# Nanobody substitutions against a DUF503 protein

The target is a DUF503 domain-containing protein from Thermotogota.

Target sequence: MNKPVCCKYEVTLRVDGLFSLKSKRSLVGRLKTVLGTRWKVCVCESHRQDDLKYIGLTIAYLASTRNQAEDILHRLGVALEEESNGIIESSELSTC

Starting nanobody, numbered sequentially along the chain: EVQLVESGGGLVQAGGSLRLSCVASGITGRLYYMAWYRQPPGNERDWVATILFSYTTYADSVKGRFTVSRDNAKNTLYLQMNSLEPEDTATYYCWDNQRKIWGQGTLVTVSS

Backbone model:
Amino acid sequence: MNKPVCCKYEVTLRVDGLFSLKSKRSLVGRLKTVLGTRWKVCVCESHRQDDLKYIGLTIAYLASTRNQAEDILHRLGVALEEESNGIIESSELSTC
Amino acid sequence: EVQLVESGGGLVQAGGSLRLSCVASGITGRLYYMAWYRQPPGNERDWVATILFSYTTYADSVKGRFTVSRDNAKNTLYLQMNSLEPEDTATYYCWDNQRKIWGQGTLVTVSS
Repeated sequence: MNKPVCCKYEVTLRVDGLFSLKSKRSLVGRLKTVLGTRWKVCVCESHRQDDLKYIGLTIAYLASTRNQAEDILHRLGVALEEESNGIIESSELSTC
Repeated sequence: EVQLVESGGGLVQAGGSLRLSCVASGITGRLYYMAWYRQPPGNERDWVATILFSYTTYADSVKGRFTVSRDNAKNTLYLQMNSLEPEDTATYYCWDNQRKIWGQGTLVTVSS
């Protein structure tokens, strides 16, 4: 019997090469659009808003199993690094 | 050609500690989604721990005693094993989930 898993993925990206908060906001907007439209997940910027070296996001999604939750997290993480040209420095997965 | 090589296994007394390493060579990307498994003598391979970016999760039998970590600069996965018990005796394998490859294994023997 599969029970849906409600997932909250809190991630901190380190991004080099951002020199203004305007540039950062543009990148965050792109990340939110890509994840929200292509990946069908809910995304908000949740921390590090004024830090030019980091982007802090919280992402919510549903999965059918714990394994699927981890597979989705992996794909989201790869997409985040590819779209930002950055590196995930921390990530936390919570389930309910 | 990507290869995973485990090391750090050996004989240890119950209550002791070991740190295993898994070095990835020949990779063209980063190690995102990695795991440790173990195969006790005469048994099937059991999942031990997973690291996914910086998120970690553990089998109940090792939680609180084992810690998985990764050094991205060295393309190395670690398993710190504390408070070892005879039941932890096994060949330990690292698993690269994104590339679907296994290491060759390193033997850990815990004596009472």

All structures and effects described here come from computation, not from experiment.

## Step 1

Q: The starting nanobody is the first reference. What happens when it takes L52→P in CDR2 and N97→L in CDR3?

A: Predicted binding is greatly reduced. In the reference, binder L52 rests against E70, L73 and H74 of a target helix, while binder N97 only grazes target D71. The variant cannot be placed reliably on the target, and this step alone cannot divide the loss between the substitutions.

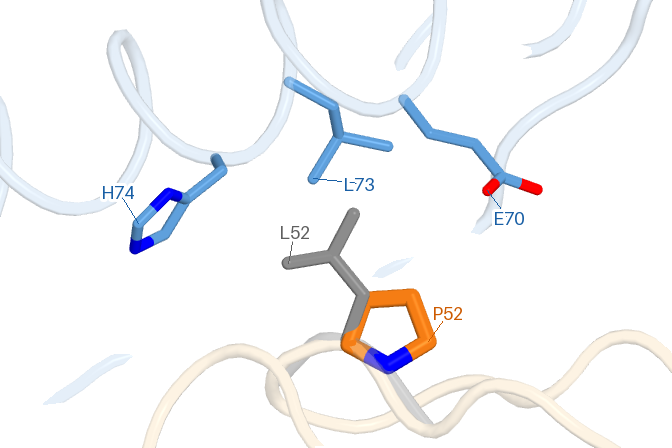
L52→P overlaid on the reference pose, with the old side chain in gray, the new one in orange and target E70, L73 and H74 in blue. Only one of the repeated predictions is pictured each time, with dashes for its possible hydrogen bonds; the text goes by what most predictions agree on, which may be fewer bonds.

## Step 2

Q: How does the binder fare with L52→F?

A: It ranks far lower. Phenylalanine is hydrophobic like leucine, yet no convincing binding mode emerges. The space beside target E70, L73 and H74 may suit a compact, branched side chain better than a rigid ring.

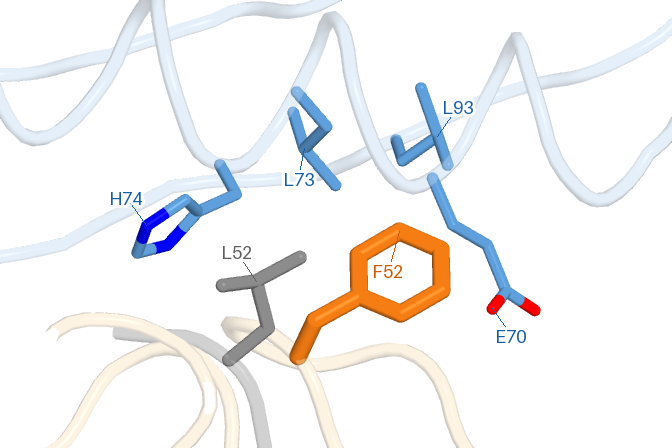
L52→F beside target E70, L73, H74 and L93.

## Step 3

Q: What is the effect of S54→A in the binder's CDR2?

A: Predicted binding is essentially unchanged, so the reference stays. Serine lies against target S90 and hydrogen-bonds with target S91 through both side chain and backbone. Alanine keeps the S90 contact but loses those bonds, while binder F53 gains contact with target E81. Either the bonds contribute little or the new packing offsets their loss.

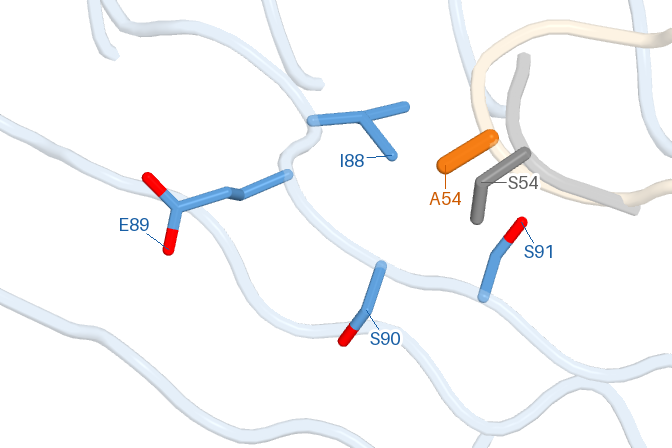
S54→A with target I88, E89, S90 and S91.

## Step 4

Q: What does Y33→R do in the binder's CDR1?

A: It is expected to reduce affinity. Tyrosine hydrogen-bonds to target D71 and leans on target H74, whereas the arginine variant has no dependable placement. A positive charge might seem suited to this acidic stretch of helix, but a flexible chain probably cannot reproduce the fit of the ring and its hydroxyl.

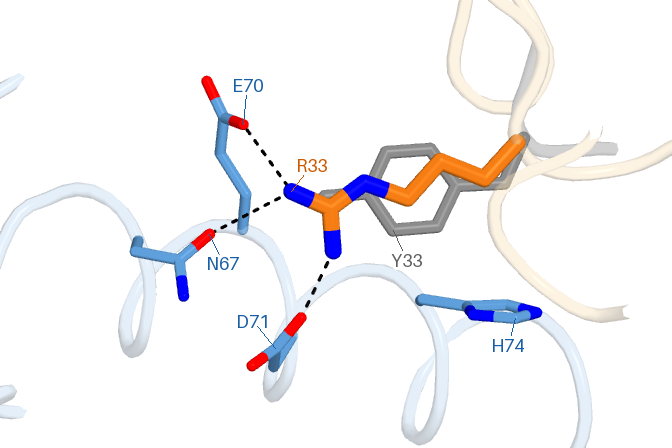
Y33→R near target N67, E70, D71 and H74.

## Step 5

Q: What happens with binder L52→P alone?

A: It is predicted to be very harmful, and the model again fails to settle on a complex. Proline is thus enough to cause a large loss without N97→L. It probably removes leucine's packing against target E70, L73 and H74, and its constrained backbone may also distort CDR2.

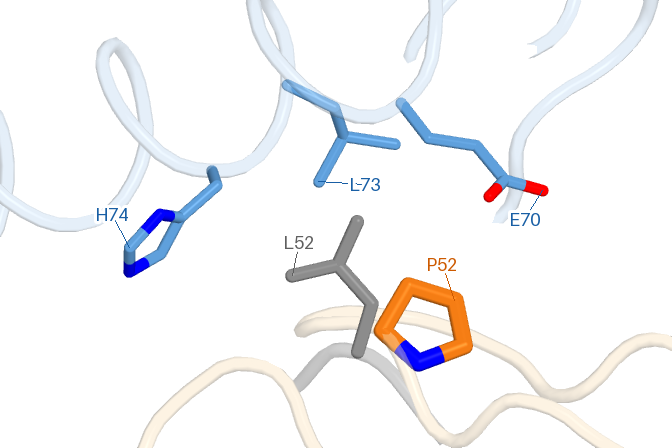
L52→P superimposed on the reference pose, with target E70, L73 and H74.

## Step 6

Q: How does the binder respond to Y33→M together with T57→V in CDR2?

A: Predicted binding falls sharply, leaving no trustworthy pose. Methionine cannot replace tyrosine's hydrogen bond to target D71. Binder T57 only brushes target R66 and E70, so position 33 is the likelier cause, although neither substitution is tested alone.

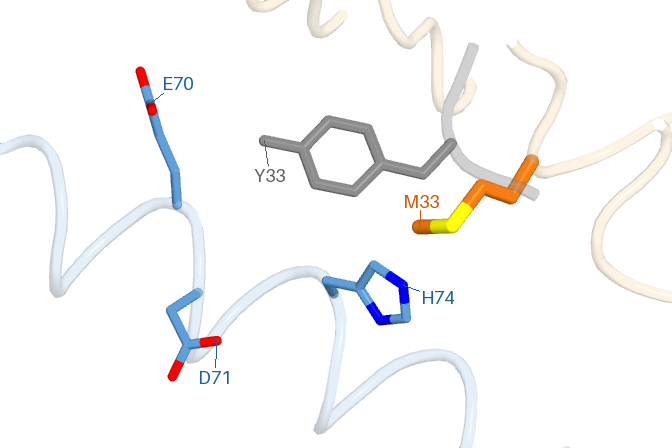
Y33→M with target E70, D71 and H74.

## Step 7

Q: What follows from Y55→T in the binder's CDR2?

A: The variant ranks far below the reference. Tyrosine spans two parts of the target, hydrogen-bonding to R66 and touching E70 on the helix while contacting L93 on the strand. Its backbone also bonds to target S91. The variant's position is uncertain, but threonine is plausibly too short to cover this surface.

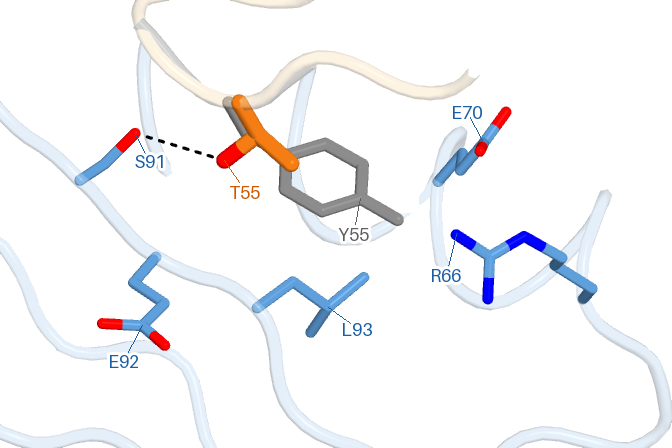
Y55→T among target R66, E70, S91, E92 and L93.

## Step 8

Q: What if the binder's CDR2 takes both F53→L and Y55→F?

A: The pair is expected to reduce affinity greatly, and no reliable complex is obtained. Binder F53 normally covers target L73, H74, G77, V78 and I88, a largely nonpolar patch that leucine may fill less well. Phenylalanine at 55 lacks the hydroxyl needed to bond with target R66. Either change, or both, could be responsible.

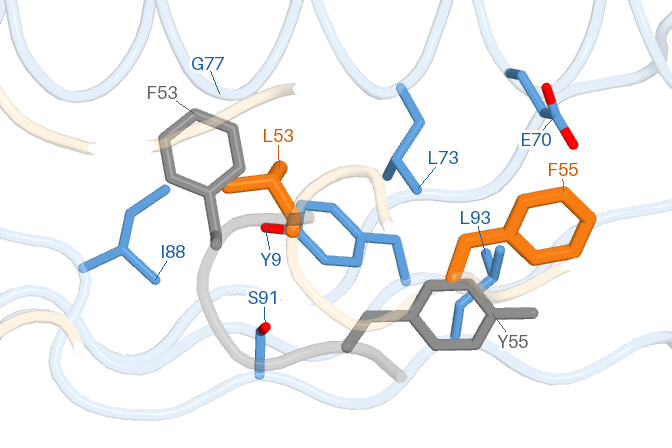
F53→L and Y55→F with target Y9, E70, L73, G77, I88, S91 and L93.

## Step 9

Q: How does binder S54→T compare with the reference?

A: Predicted binding is improved, and this variant becomes the reference. Threonine keeps the hydrogen bond to the backbone of target S91, though serine's other contacts drop away in this model, and binder Y55 now packs against S91. Threonine's branched side chain favors extended backbones, so it may steady the loop beside the target strand.

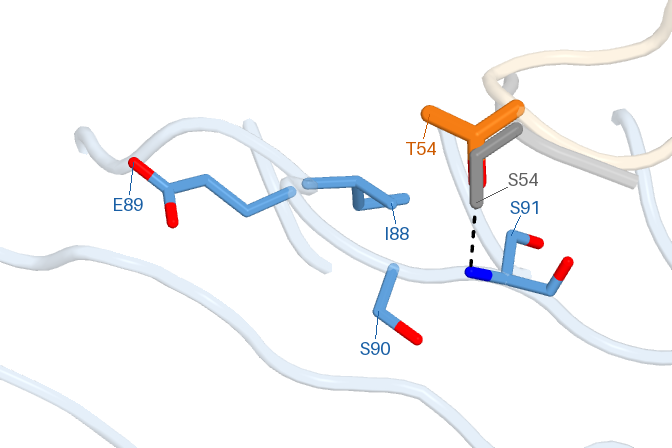
S54→T alongside target I88, E89, S90 and S91.

## Step 10

Q: With T54 in place, what does Y32→I do in the binder's CDR1?

A: It is expected to enhance affinity and is carried forward. Tyrosine contacts target V78 and E81 and hydrogen-bonds to the latter, whereas isoleucine only skims target H74. The contacts do not explain the gain, but they suggest that tyrosine's interactions here are dispensable.

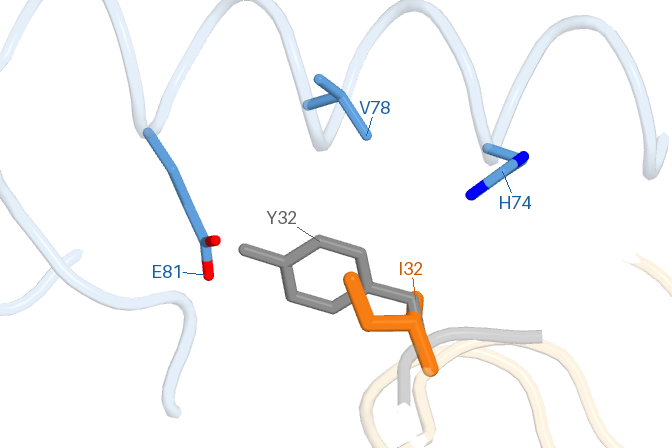
Y32→I near target H74, V78 and E81.

## Step 11

Q: The reference now carries I32 and T54. What is the effect of binder Y55→K?

A: Predicted binding is much reduced. In this reference, tyrosine lies along target S91, E92 and L93. Lysine could in principle pair with E92, but the variant finds no well-defined position. A slender, charged chain is probably a poor replacement for a broad ring.

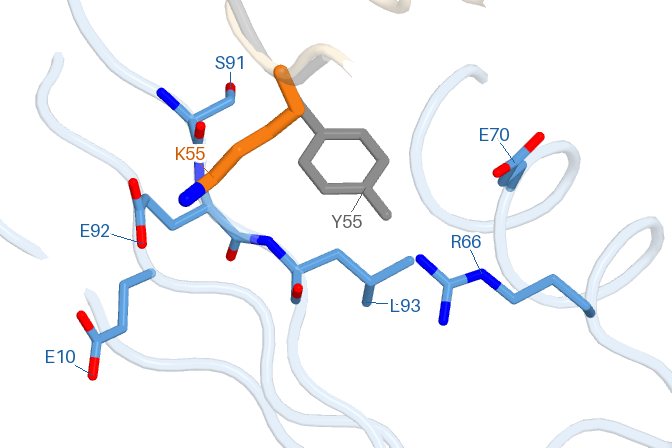
Y55→K overlaid on the reference pose, with target residues including S91, E92 and L93.

## Step 12

Q: What about the opposite charge, binder Y55→E?

A: This also ranks far lower, with no credible placement. Glutamate may be repelled by target E70 and E92. Since threonine and lysine lose heavily too, the simpler inference is that the ring's packing matters more than charge.

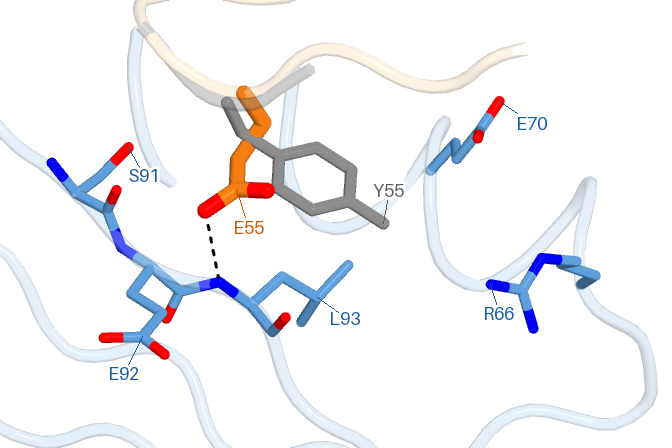
Y55→E beside target R66, E70, S91, E92 and L93.

## Step 13

Q: How does the binder fare with Y33→H and N97→T?

A: The pair is predicted to be harmful. Histidine preserves tyrosine's packing against target E70 and H74 but loses the hydrogen bond to target D71. Threonine gives up N97's faint contact with D71, while binder I32 settles against H74. The missing bond is a plausible cause, though the two substitutions are not separated.

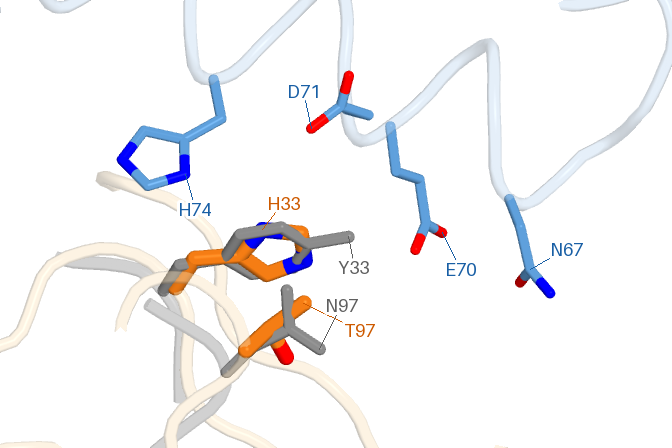
Y33→H and N97→T with target N67, E70, D71 and H74.

## Step 14

Q: What does L52→Q do to the binder?

A: It is expected to reduce affinity severely, and the binding mode is unresolved. Glutamine is close to leucine in size but ends in a polar amide. The site formed by target E70, L73 and H74 therefore seems to need nonpolar character as well as suitable size.

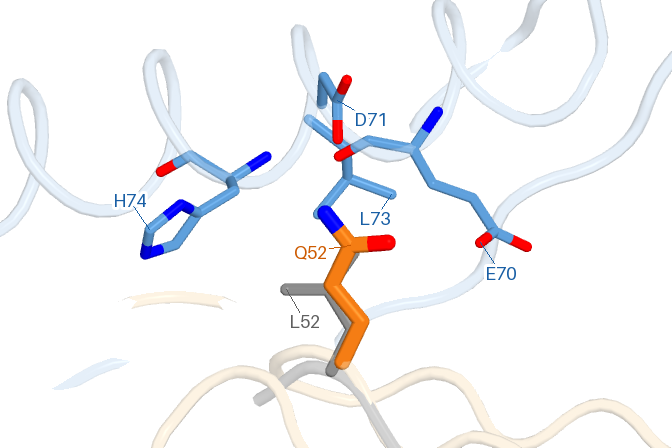
L52→Q laid over the reference pose, with target E70, D71, L73 and H74.

## Step 15

Q: Where does binder L52→W rank?

A: It ranks far lower and cannot be positioned with confidence. Tryptophan is probably too bulky for leucine's place against target E70, L73 and H74, which agrees with the phenylalanine result.

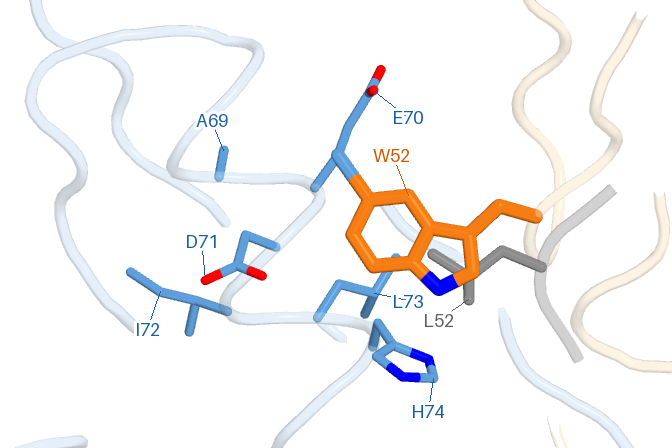
L52→W beside target residues A69 through H74.

## Step 16

Q: What happens when the binder takes F53→Y in CDR2 and Q98→E in CDR3?

A: The pair is predicted to be helpful, and both substitutions join the reference. Tyrosine retains the ring's contacts with target L73, H74, G77 and I88 and adds a hydrogen bond to the backbone of target V78. Glutamate rests on H74 as glutamine did, and binder Y55 gains a backbone-to-backbone bond with target S91. The added bonds may explain the gain, but neither substitution can be credited alone.

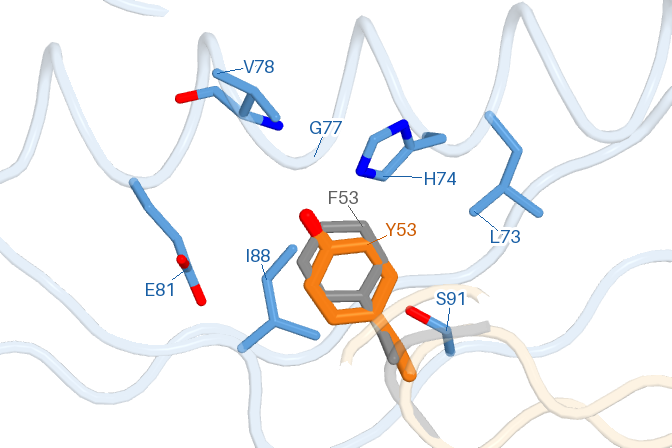
F53→Y with target L73, H74, G77, V78, E81, I88 and S91.

## Step 17

Q: Against this reference, what is the effect of binder Y33→I?

A: Predicted binding is greatly reduced, and no clear pose remains. Tyrosine packs against target E70 and H74 while bonding to target D71. Isoleucine has neither ring nor hydroxyl, supporting the inference that this site favors the two together.

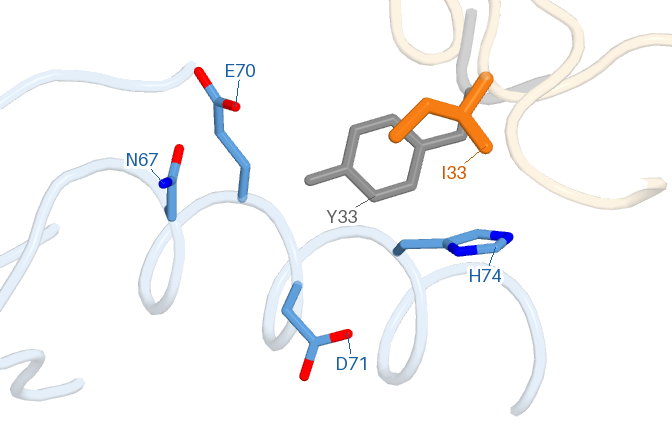
Y33→I near target N67, E70, D71 and H74.

## What the predictions favor

The best design comes from step 16 and carries Y32→I, F53→Y, S54→T and Q98→E. It ranks far higher than the starting nanobody, and its interface is modelled with confidence.

Final sequence: EVQLVESGGGLVQAGGSLRLSCVASGITGRLIYMAWYRQPPGNERDWVATILYTYTTYADSVKGRFTVSRDNAKNTLYLQMNSLEPEDTATYYCWDNERKIWGQGTLVTVSS

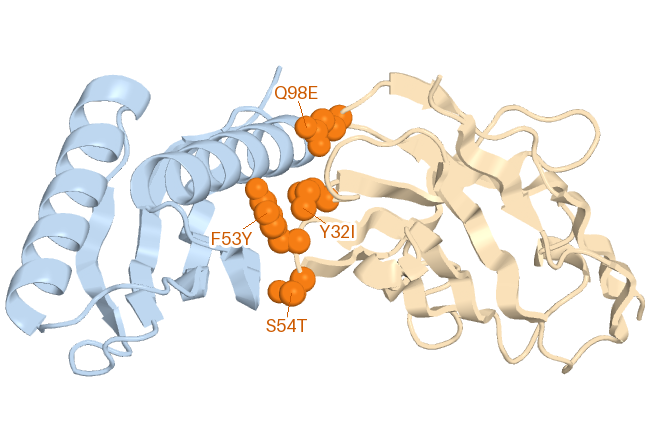
The final complex, with the target in pale blue, the binder in pale orange and side chains that differ from the start as orange spheres.

The predictions favor a binder that covers both the target helix around E70 to V78 and the strand from I88 to L93, mainly through binder positions 33 and 52 to 55. Position 33 favors tyrosine, which packs on the helix and bonds to target D71. Position 52 favors the compact, nonpolar leucine. Position 53 suits an aromatic ring over target L73, G77 and I88, with tyrosine also reaching the V78 backbone. Along the strand, threonine at 54 bonds to the backbone of target S91, and tyrosine at 55 covers S91 to L93.

Around this core, binder R30 forms a salt bridge with target E81, framework W47 contacts target R66, and binder E98 contacts target H74. Position 32 favors isoleucine over tyrosine despite making little contact.

The predictions argue against proline, glutamine or large rings at binder position 52, against short or charged side chains at 55, and against replacing tyrosine at 33. Within the core, they favor small additions that preserve the existing rings and hydroxyls.